Editing a nanobody against a metallophosphatase

Metallophosphatase target: MSGRIYFLGDNHVSHEKIWRGRGFKSMEEHDLAVALSIFETCGRDDSLYLLGDISFGGAVAFHQSMMAAWREHRRKVGGPVPAETDRPKFSINVVQGNHDKSNMLRDLVSCGWITNYHSLREFRVGGQKVVATHVPIHPDCLDRWGINVHGHLHAHSINDHRYKCVSWEHYKKPVWIEDLIKPRNIV

Starting nanobody, numbered sequentially along the chain: QVQLQESGGGLVQSGGSLRLSCAASRNISSLHAMGWYRQAPGNQRELVASIFGPKFRTYVDSVKGRFTISRDIAENTVYLQMNSLNPEDTAVYYCKGFKKRGSDIYDYWGKGTQVTVSS

Structure prediction before any mutation:
């Protein structure tokens, strides 16, 4: 059986200031919490799409935050503690944000953290077309065919039901694609 | 399929040095990570050093400053230079390669090489 598709935007690992606005006591507490939400949400065969601005400390900071969170998760739920070369049995892809340098993304591919990175990704769920981007796209691009799942706006949102902001501030965890696109008026 | 073969183990006096080699049957650049593990009798196998991506090297605390992991892509070989050895380093040392495709994990293990450090 295929896994679920999840979105998370604006991890902001190693960002000097975002943790204050997100209500954490330190950058370290913030980075651990964001990465821990990934391991608490995503399981075997799931696909996680990170919608940009994932790390301000490069690939090293991203690796360190993911390993720390994965080890903490395993201590809580049981099972083998992962080694530095272990990777989770879910896929991670990145939709590139304005702070995601290409060399960081290439390093994350080469060390097996991410499968690939993209400028945008399209999905189809039960006839509904979804486009995932870092920044929200112009509404003419969404005319008859799409919902835009995006990051970048943090706690803000566009007052238009076709835009779904998944910056960490909105849900504080990865969000299942079907929870974002639920049919209206179904009782 | 990647086959890994370790060499360079043996008996050495405390304070001495050894260099372990891990030769791969295929291009090692196709692997996301390679590393050295060790297992002493009665213990779990533990990661000692790893190399992944162009800039990442990791070491367990007990070997930092003494061991150096490196690779030679042209020779399809990963090395572990072990200096200032002590009896606690005695173990079977295993080479591991790792590849991830989406959700799927592929591990490749060598057969191991014995390192014995006498006092």
């Amino acid at each position: 059986m295929s896994g679920r598709i999840y979105f998370l935007g604006d991890n902001h690992v190693s960002h000097e200031k975002i943790w204050r606005g997100r209500g954490f006591k330190s950058m370290e507490e913030h980075d651990l919490a964001v990465a821990l939400s990934i391991f608490e949400t995503c399981g075997r065969d799931d696909s996680l799409y990170l919608l940009g601005d994932i790390s301000f400390g490069g690939a090293v900071a991203f690796h360190q935050s993911m390993m720390a969170a994965w080890r903490e998760h395993r201590r809580k739920v049981g099972g083998p503690v992962p080694a530095e070369t272990d990777r989770p049995k879910f896929s991670i892809n990145v939709v590139q944000g304005n702070h995601d340098k290409s060399n960081m993304l290439r390093d994350l591919v080469s060390c097996g953290w991410i499968t690939n990175y993209h400028s945008l990704r399209e999905f189809r769920v039960g006839g509904q077309k979804v486009v995932a981007t870092h920044v929200p796209i112009h509404p003419d691009c969404l005319d008859r065919w799409g919902i835009n799942v995006h990051g970048h706006l943090h706690a803000h949102s566009i007052n238009d039901h076709r835009y779904k902001c998944v910056s960490w501030e909105h849900y504080k965890k990865p969000v299942w694609i079907e929870d974002l696109i639920k049919p209206r008026n179904i009782v | 399929q990647v086959q890994l073969q370790e060499s360079g183990g043996g008996l050495v006096q405390s304070g001495g040095s050894l260099r372990l080699s891990c030769a791969a049957s295929r291009n090692i650049s196709s692997l996301h990570a390679m590393g050295w593990y060790r297992q002493a009798p009665g213990n779990q196998r533990e990661l000692v050093a790893s190399i992944f991506g162009p800039k990442f090297r990791t070491y367990v605390d007990s070997v930092k400053g003494r061991f150096t992991i490196s690779r030679d892509i042209a020779e399809n070989t990963v090395y572990l230079q072990m200096n200032s050895l002590n009896p606690e380093d005695t173990a079977v040392y295993y080479c591991k390669g790792f590849k991830k495709r989406g959700s799927d994990i592929y591990d490749y293990w060598g057969k191991g090489t014995q390192v014995t450090v006498s006092s």

Nothing here is measured, and every structure and outcome comes from a computational prediction.

The first mutant has glutamate in place of Lys100 in the binder's CDR3, and it is predicted to lose a great deal of affinity. In the starting design, our incumbent, the lysine lies against the target's Arg87 and hydrogen bonds to the backbone of its Pro88 and Phe90. With glutamate, no reliable binding pose emerges. Backbone carbonyls need a hydrogen bond donor, so a carboxylate is presumably a poor replacement for an amine.

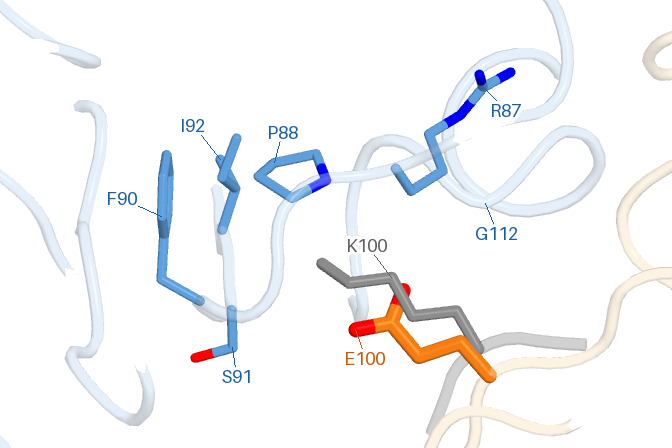
Glutamate (orange) in place of Lys100 (gray), overlaid on the incumbent's pose near target Arg87, Pro88 and Phe90 (blue). The close-ups each come from a single predicted structure, whose polar contacts are dashed; the discussion ignores those that don't recur across predictions.

Against the incumbent, tryptophan in place of Lys100 likely loses on binding by a wide margin. The complex again has no dependable arrangement. Tryptophan can donate a hydrogen bond, but its rigid, neutral ring probably cannot reach the target's backbone as a flexible lysine does.

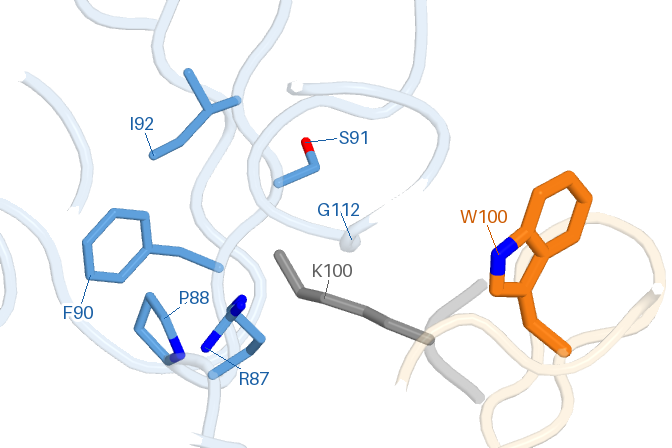
Tryptophan in place of Lys100, overlaid on the incumbent's pose near target Arg87, Pro88 and Phe90.

The expected effect of asparagine in place of Lys100 is a sharp reduction in binding, with no settled pose. The amide is a donor too, but it is short and uncharged. Taken together, these replacements suggest that the target loop needs lysine's reach, its positive charge, or both.

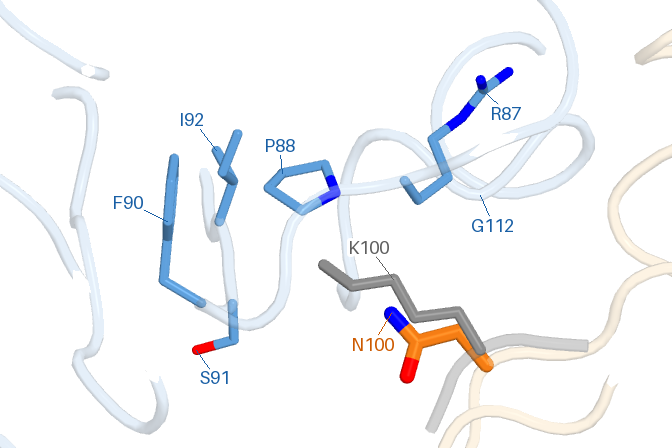
Asparagine in place of Lys100, with target Arg87, Pro88 and Phe90.

With lysine in place of Phe56 in CDR2, interaction with the target is predicted to be strongly disfavoured. The incumbent's ring rests on the target's Ala59 and Val60, while the mutant cannot be placed with any certainty. Covering that small nonpolar patch with a charged side chain probably costs too much in lost hydration.

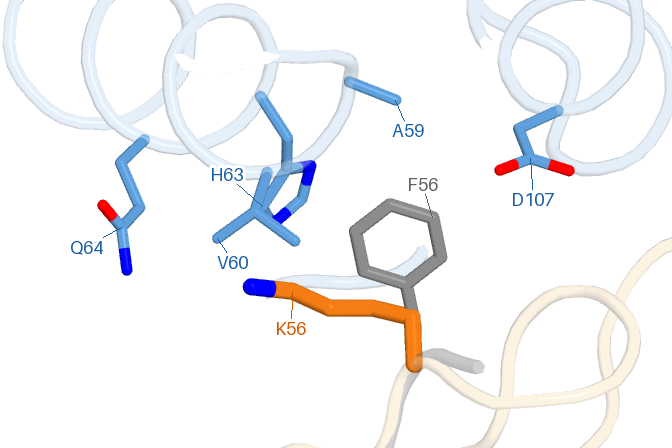
Lysine in place of Phe56, overlaid on the incumbent's pose near target Ala59, Val60 and His63.

Given isoleucine in place of His32 in CDR1, the modelled complex forms far less readily. The histidine sits against the target's Ser110, Cys111 and Gly112, where a helix runs into a loop, and isoleucine yields no trustworthy pose. Helix ends often expose backbone carbonyls, which a branched hydrocarbon could bury without satisfying.

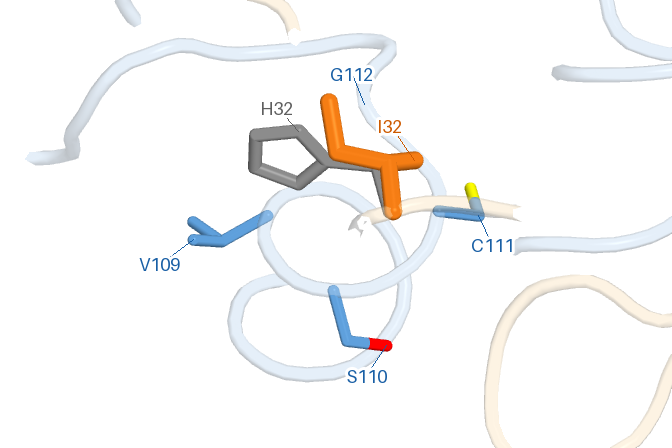
Isoleucine in place of His32, with target Val109, Ser110, Cys111 and Gly112.

Next to be modelled is valine in place of Leu31, also in CDR1, and it appears to impair binding severely. The leucine has no consistent contact with the target, yet the mutant has no convincing pose. Contacts do not explain this, though an effect on the shape of CDR1 is possible.

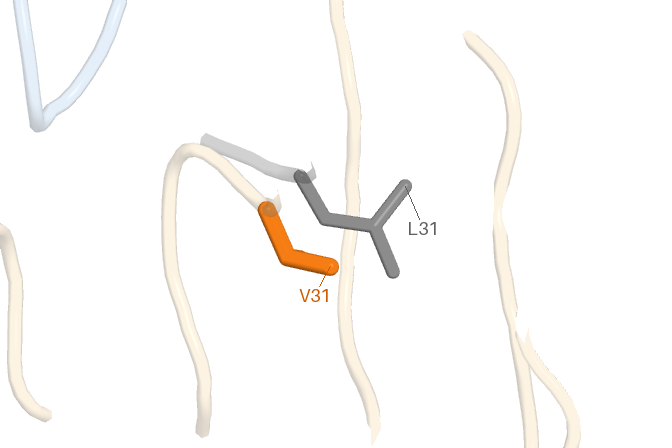
Valine in place of Leu31, with no target residue close enough to draw.

The mutant with asparagine in place of His32 is predicted to gain affinity, and it becomes the incumbent. Asparagine keeps the contact with the target's Cys111 and Gly112 and adds hydrogen bonds to the backbone of Val109 and Ser110. Its small amide seems to cap the helix end, which histidine does not do here and isoleucine cannot. The gain comes even though the salt bridge from binder Lys96 to target Asp86 disappears.

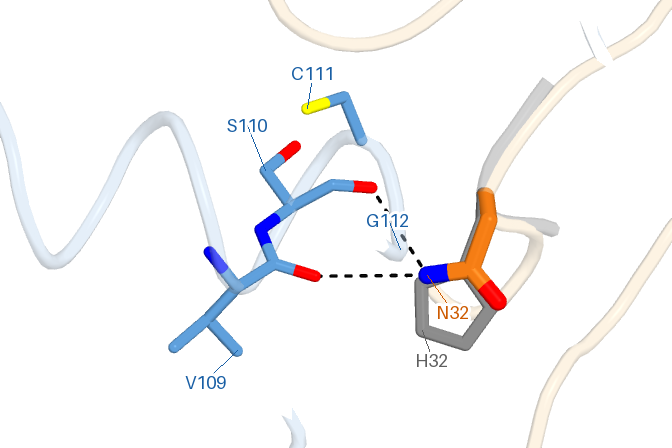
Asparagine in place of His32, with target Val109, Ser110, Cys111 and Gly112.

Compared with this Asn32 incumbent, proline in place of Ile105 in CDR3 likely loses on binding. Either residue touches the target's Lys89, and binder Lys100 even recovers a hydrogen bond to target Pro88 that the incumbent lacks. The contacts offer no reason for the loss, but proline's restricted backbone may not suit this loop.

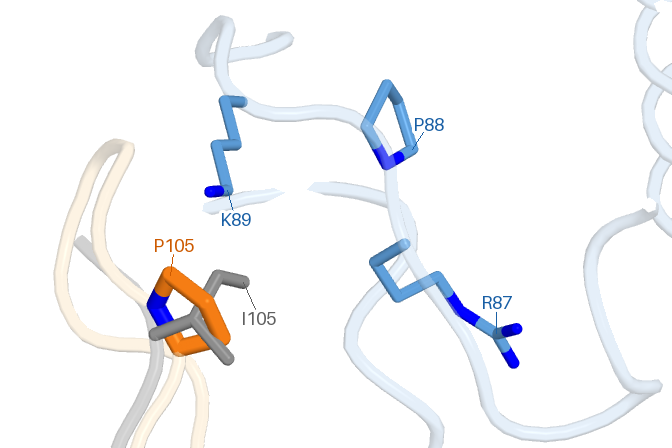
Proline in place of Ile105, with target Arg87, Pro88 and Lys89.

What threonine in place of Gly102 does to predicted binding is reduce it. Both residues only graze the target's Phe90, Ser91 and Thr115. Elsewhere the changes look helpful: binder Lys100 and Ser103 gain hydrogen bonds to the backbone of target Pro88 and Lys89 respectively, and binder Asp104 is no longer close to the like charge of target Asp45. Since these do not account for a loss, my guess is that CDR3 needs glycine's conformational freedom.

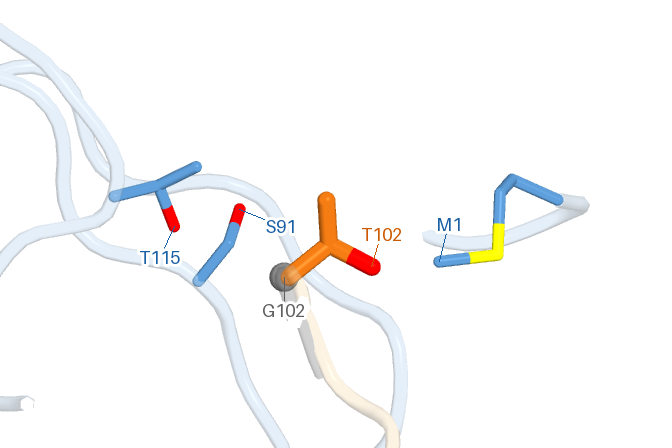
Threonine in place of Gly102, with target Met1, Ser91 and Thr115.

With tyrosine in place of Ser103, also in CDR3, the interaction is expected to be disfavoured. Serine hydrogen bonds to the target's Asp45 and touches its Lys89 and Phe90. Tyrosine touches all of these and reaches Met1 as well, but gives up the hydrogen bond. Binder Lys100 regains its bond to target Pro88, and the repulsive pairing of binder Asp104 with Asp45 goes away. Even so, a small, well placed hydroxyl seems to be worth more than the extra surface.

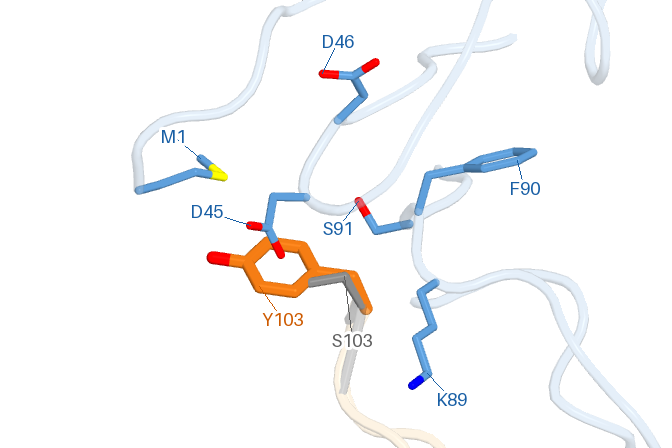
Tyrosine in place of Ser103, with target Met1, Asp45, Lys89 and Phe90.

With phenylalanine in place of Leu31, the computed complex forms less readily. In this incumbent the leucine just brushes the target's Ser110, and the ring makes no lasting contact at all. So slight a contact explains little. With both a smaller and a larger residue faring worse, leucine may be helping to position CDR1.

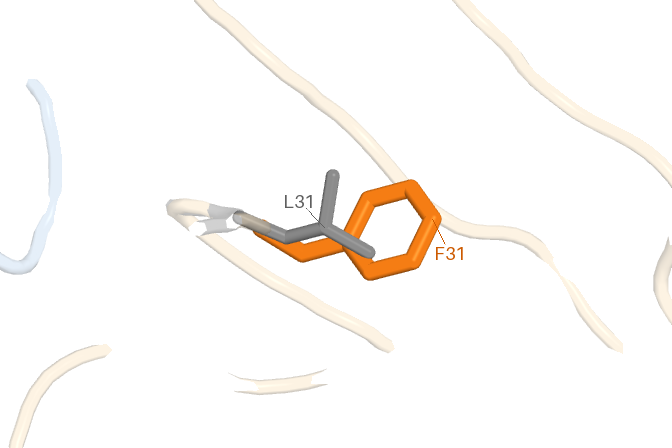
Phenylalanine in place of Leu31, with no target residue close enough to draw.

The next model has leucine in place of Phe56, and it appears to weaken binding. The ring spans the target's Ala59, Val60 and His63, whereas leucine reaches only Val60 and His63. Target Thr85 gains a hydrogen bond from binder Tyr37 and contact with Phe98 but loses Ala33, and binder Ile105 leaves target Lys89. Leucine holds a pose where lysine could not, which fits a nonpolar site that prefers a broad aromatic face.

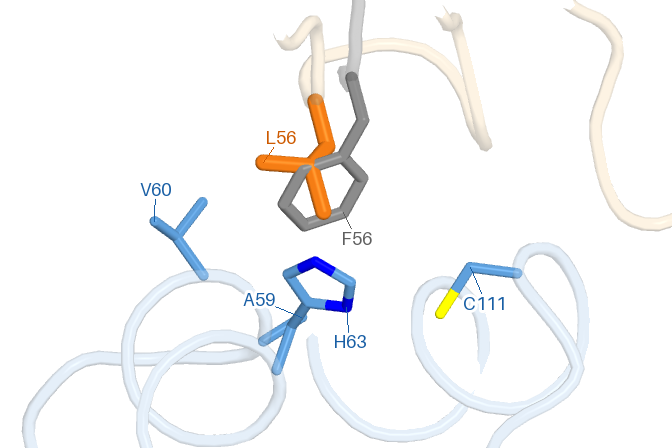
Leucine in place of Phe56, with target Ala59, Val60 and His63.

The mutant with aspartate in place of Ser103 is expected to lose much of its affinity, and no credible pose is found. The edit turns the hydrogen bond partner of target Asp45 into another carboxylate, right beside the binder's own Asp104. Charge repulsion is the likely reason it fares even worse than tyrosine.

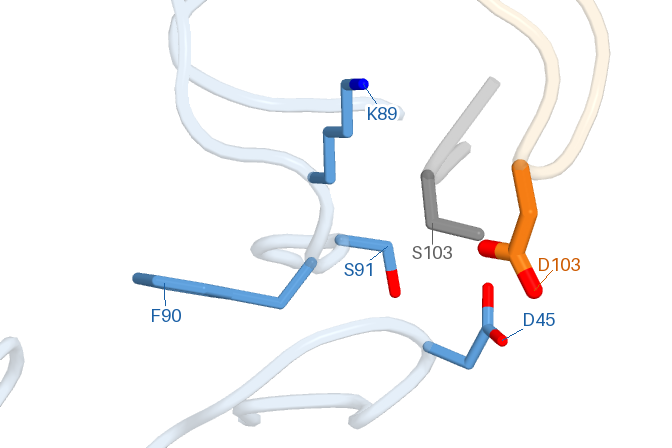
Aspartate in place of Ser103, overlaid on the incumbent's pose near target Asp45, Lys89 and Phe90.

Against the incumbent, leucine in place of Phe52 in CDR2 likely wins on binding, so it is carried forward alongside Asn32. Leucine keeps the ring's contacts with the target's His63, Glu84 and Thr85 and lets go of Cys111. Framework residues join in, with Tyr37 hydrogen bonding to target Thr85 and Leu47 meeting Glu84, and binder Lys96 restores its salt bridge to Asp86. In exchange, target Asp107 loses its contact with binder Pro54 and its salt bridge with Lys55, and binder Ile105 leaves target Lys89. The smaller side chain plausibly lets the acidic target loop settle closer to the nanobody.

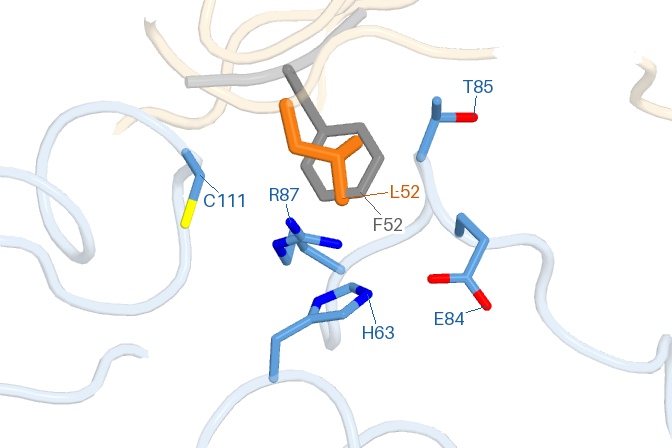
Leucine in place of Phe52, with target His63, Glu84, Thr85 and Cys111.

On this new incumbent, the predicted effect of asparagine in place of Lys100 is a steep drop in binding. The lysine still lies along the target's Arg87 and bonds to the backbone of Phe90, and without it the pose is again undefined. The gains in CDR1 and CDR2 apparently cannot make up for this anchor.

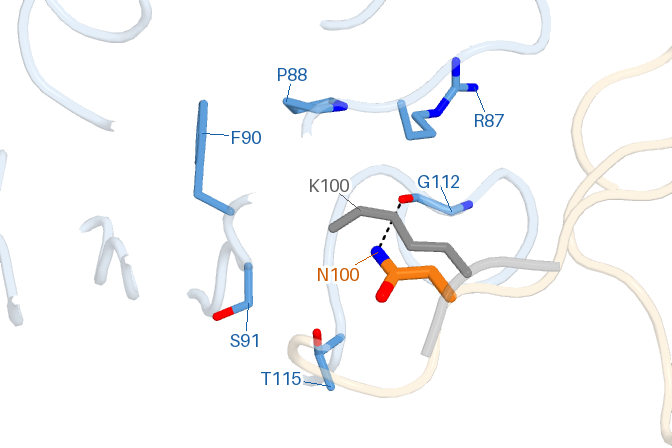
Asparagine in place of Lys100, with target Arg87, Pro88 and Phe90.

With leucine in place of Phe56, now alongside Leu52, the modelled interaction is disfavoured. Here the ring touches only the target's Val60, while leucine touches both Val60 and His63, and binder Ser103 picks up target Phe90. Those contacts do not explain the loss, but the preference for phenylalanine holds in both backgrounds.

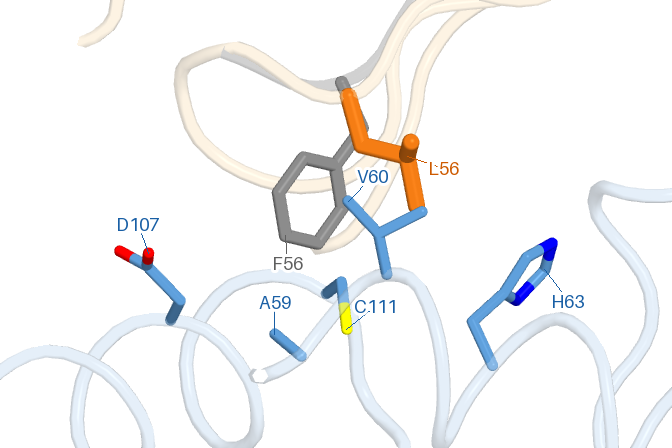
Leucine in place of Phe56, with target Val60 and His63.

Given leucine in place of Phe98 in CDR3, the complex is predicted to form more readily, and this mutant takes over as incumbent. The ring leans on the target's Thr85 and Arg87, whereas leucine rests against Asp86. Further along CDR3, Lys100 regains its hydrogen bond to the backbone of target Pro88, and Ser103 bonds to target Asp45 and touches Phe90. Less bulk here may allow the two loops to fit together more closely.

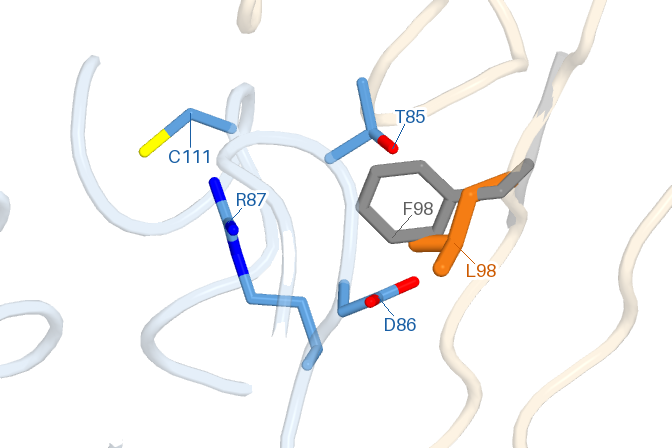
Leucine in place of Phe98, with target Thr85, Asp86 and Arg87.

The best design overall carries Asn32, Leu52 and Leu98. It has a confidently modelled interface and is predicted to bind far better than the start.

Final nanobody: QVQLQESGGGLVQSGGSLRLSCAASRNISSLNAMGWYRQAPGNQRELVASILGPKFRTYVDSVKGRFTISRDIAENTVYLQMNSLNPEDTAVYYCKGLKKRGSDIYDYWGKGTQVTVSS

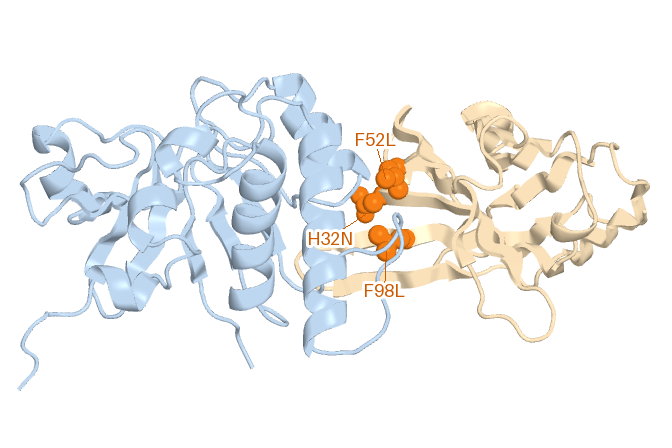
The final complex, with the target in pale blue, the binder in pale orange and the edited side chains as orange spheres.

For this target, the predictions favor a binder that satisfies exposed backbone with well placed donors. That means a small amide at binder position 32 for the helix end at target Val109 and Ser110, and a long, positive lysine at 100 for target Pro88 and Phe90. They also favor an aromatic ring at binder position 56 over target Val60 and His63, and a small hydroxyl at 103 facing target Asp45.

Along the target loop from Ala83 to Arg87, the predictions prefer leucine to phenylalanine at binder positions 52 and 98. In the final model, binder Tyr37 and Lys96 hydrogen bond to target Thr85, while Lys96 and Lys55 form salt bridges with target Asp86 and Asp107 respectively, though none of these binder residues is tested by an edit of its own.

The things to avoid, by these predictions, are an acidic, bulky or short replacement for binder Lys100, a positive charge or a smaller hydrophobe at 56, a branched hydrocarbon at 32, and an acid or large ring at 103. The binder's Leu31, Gly102 and Ile105 also seem best kept, since every replacement tried lowers predicted binding even though their direct contacts say little about why.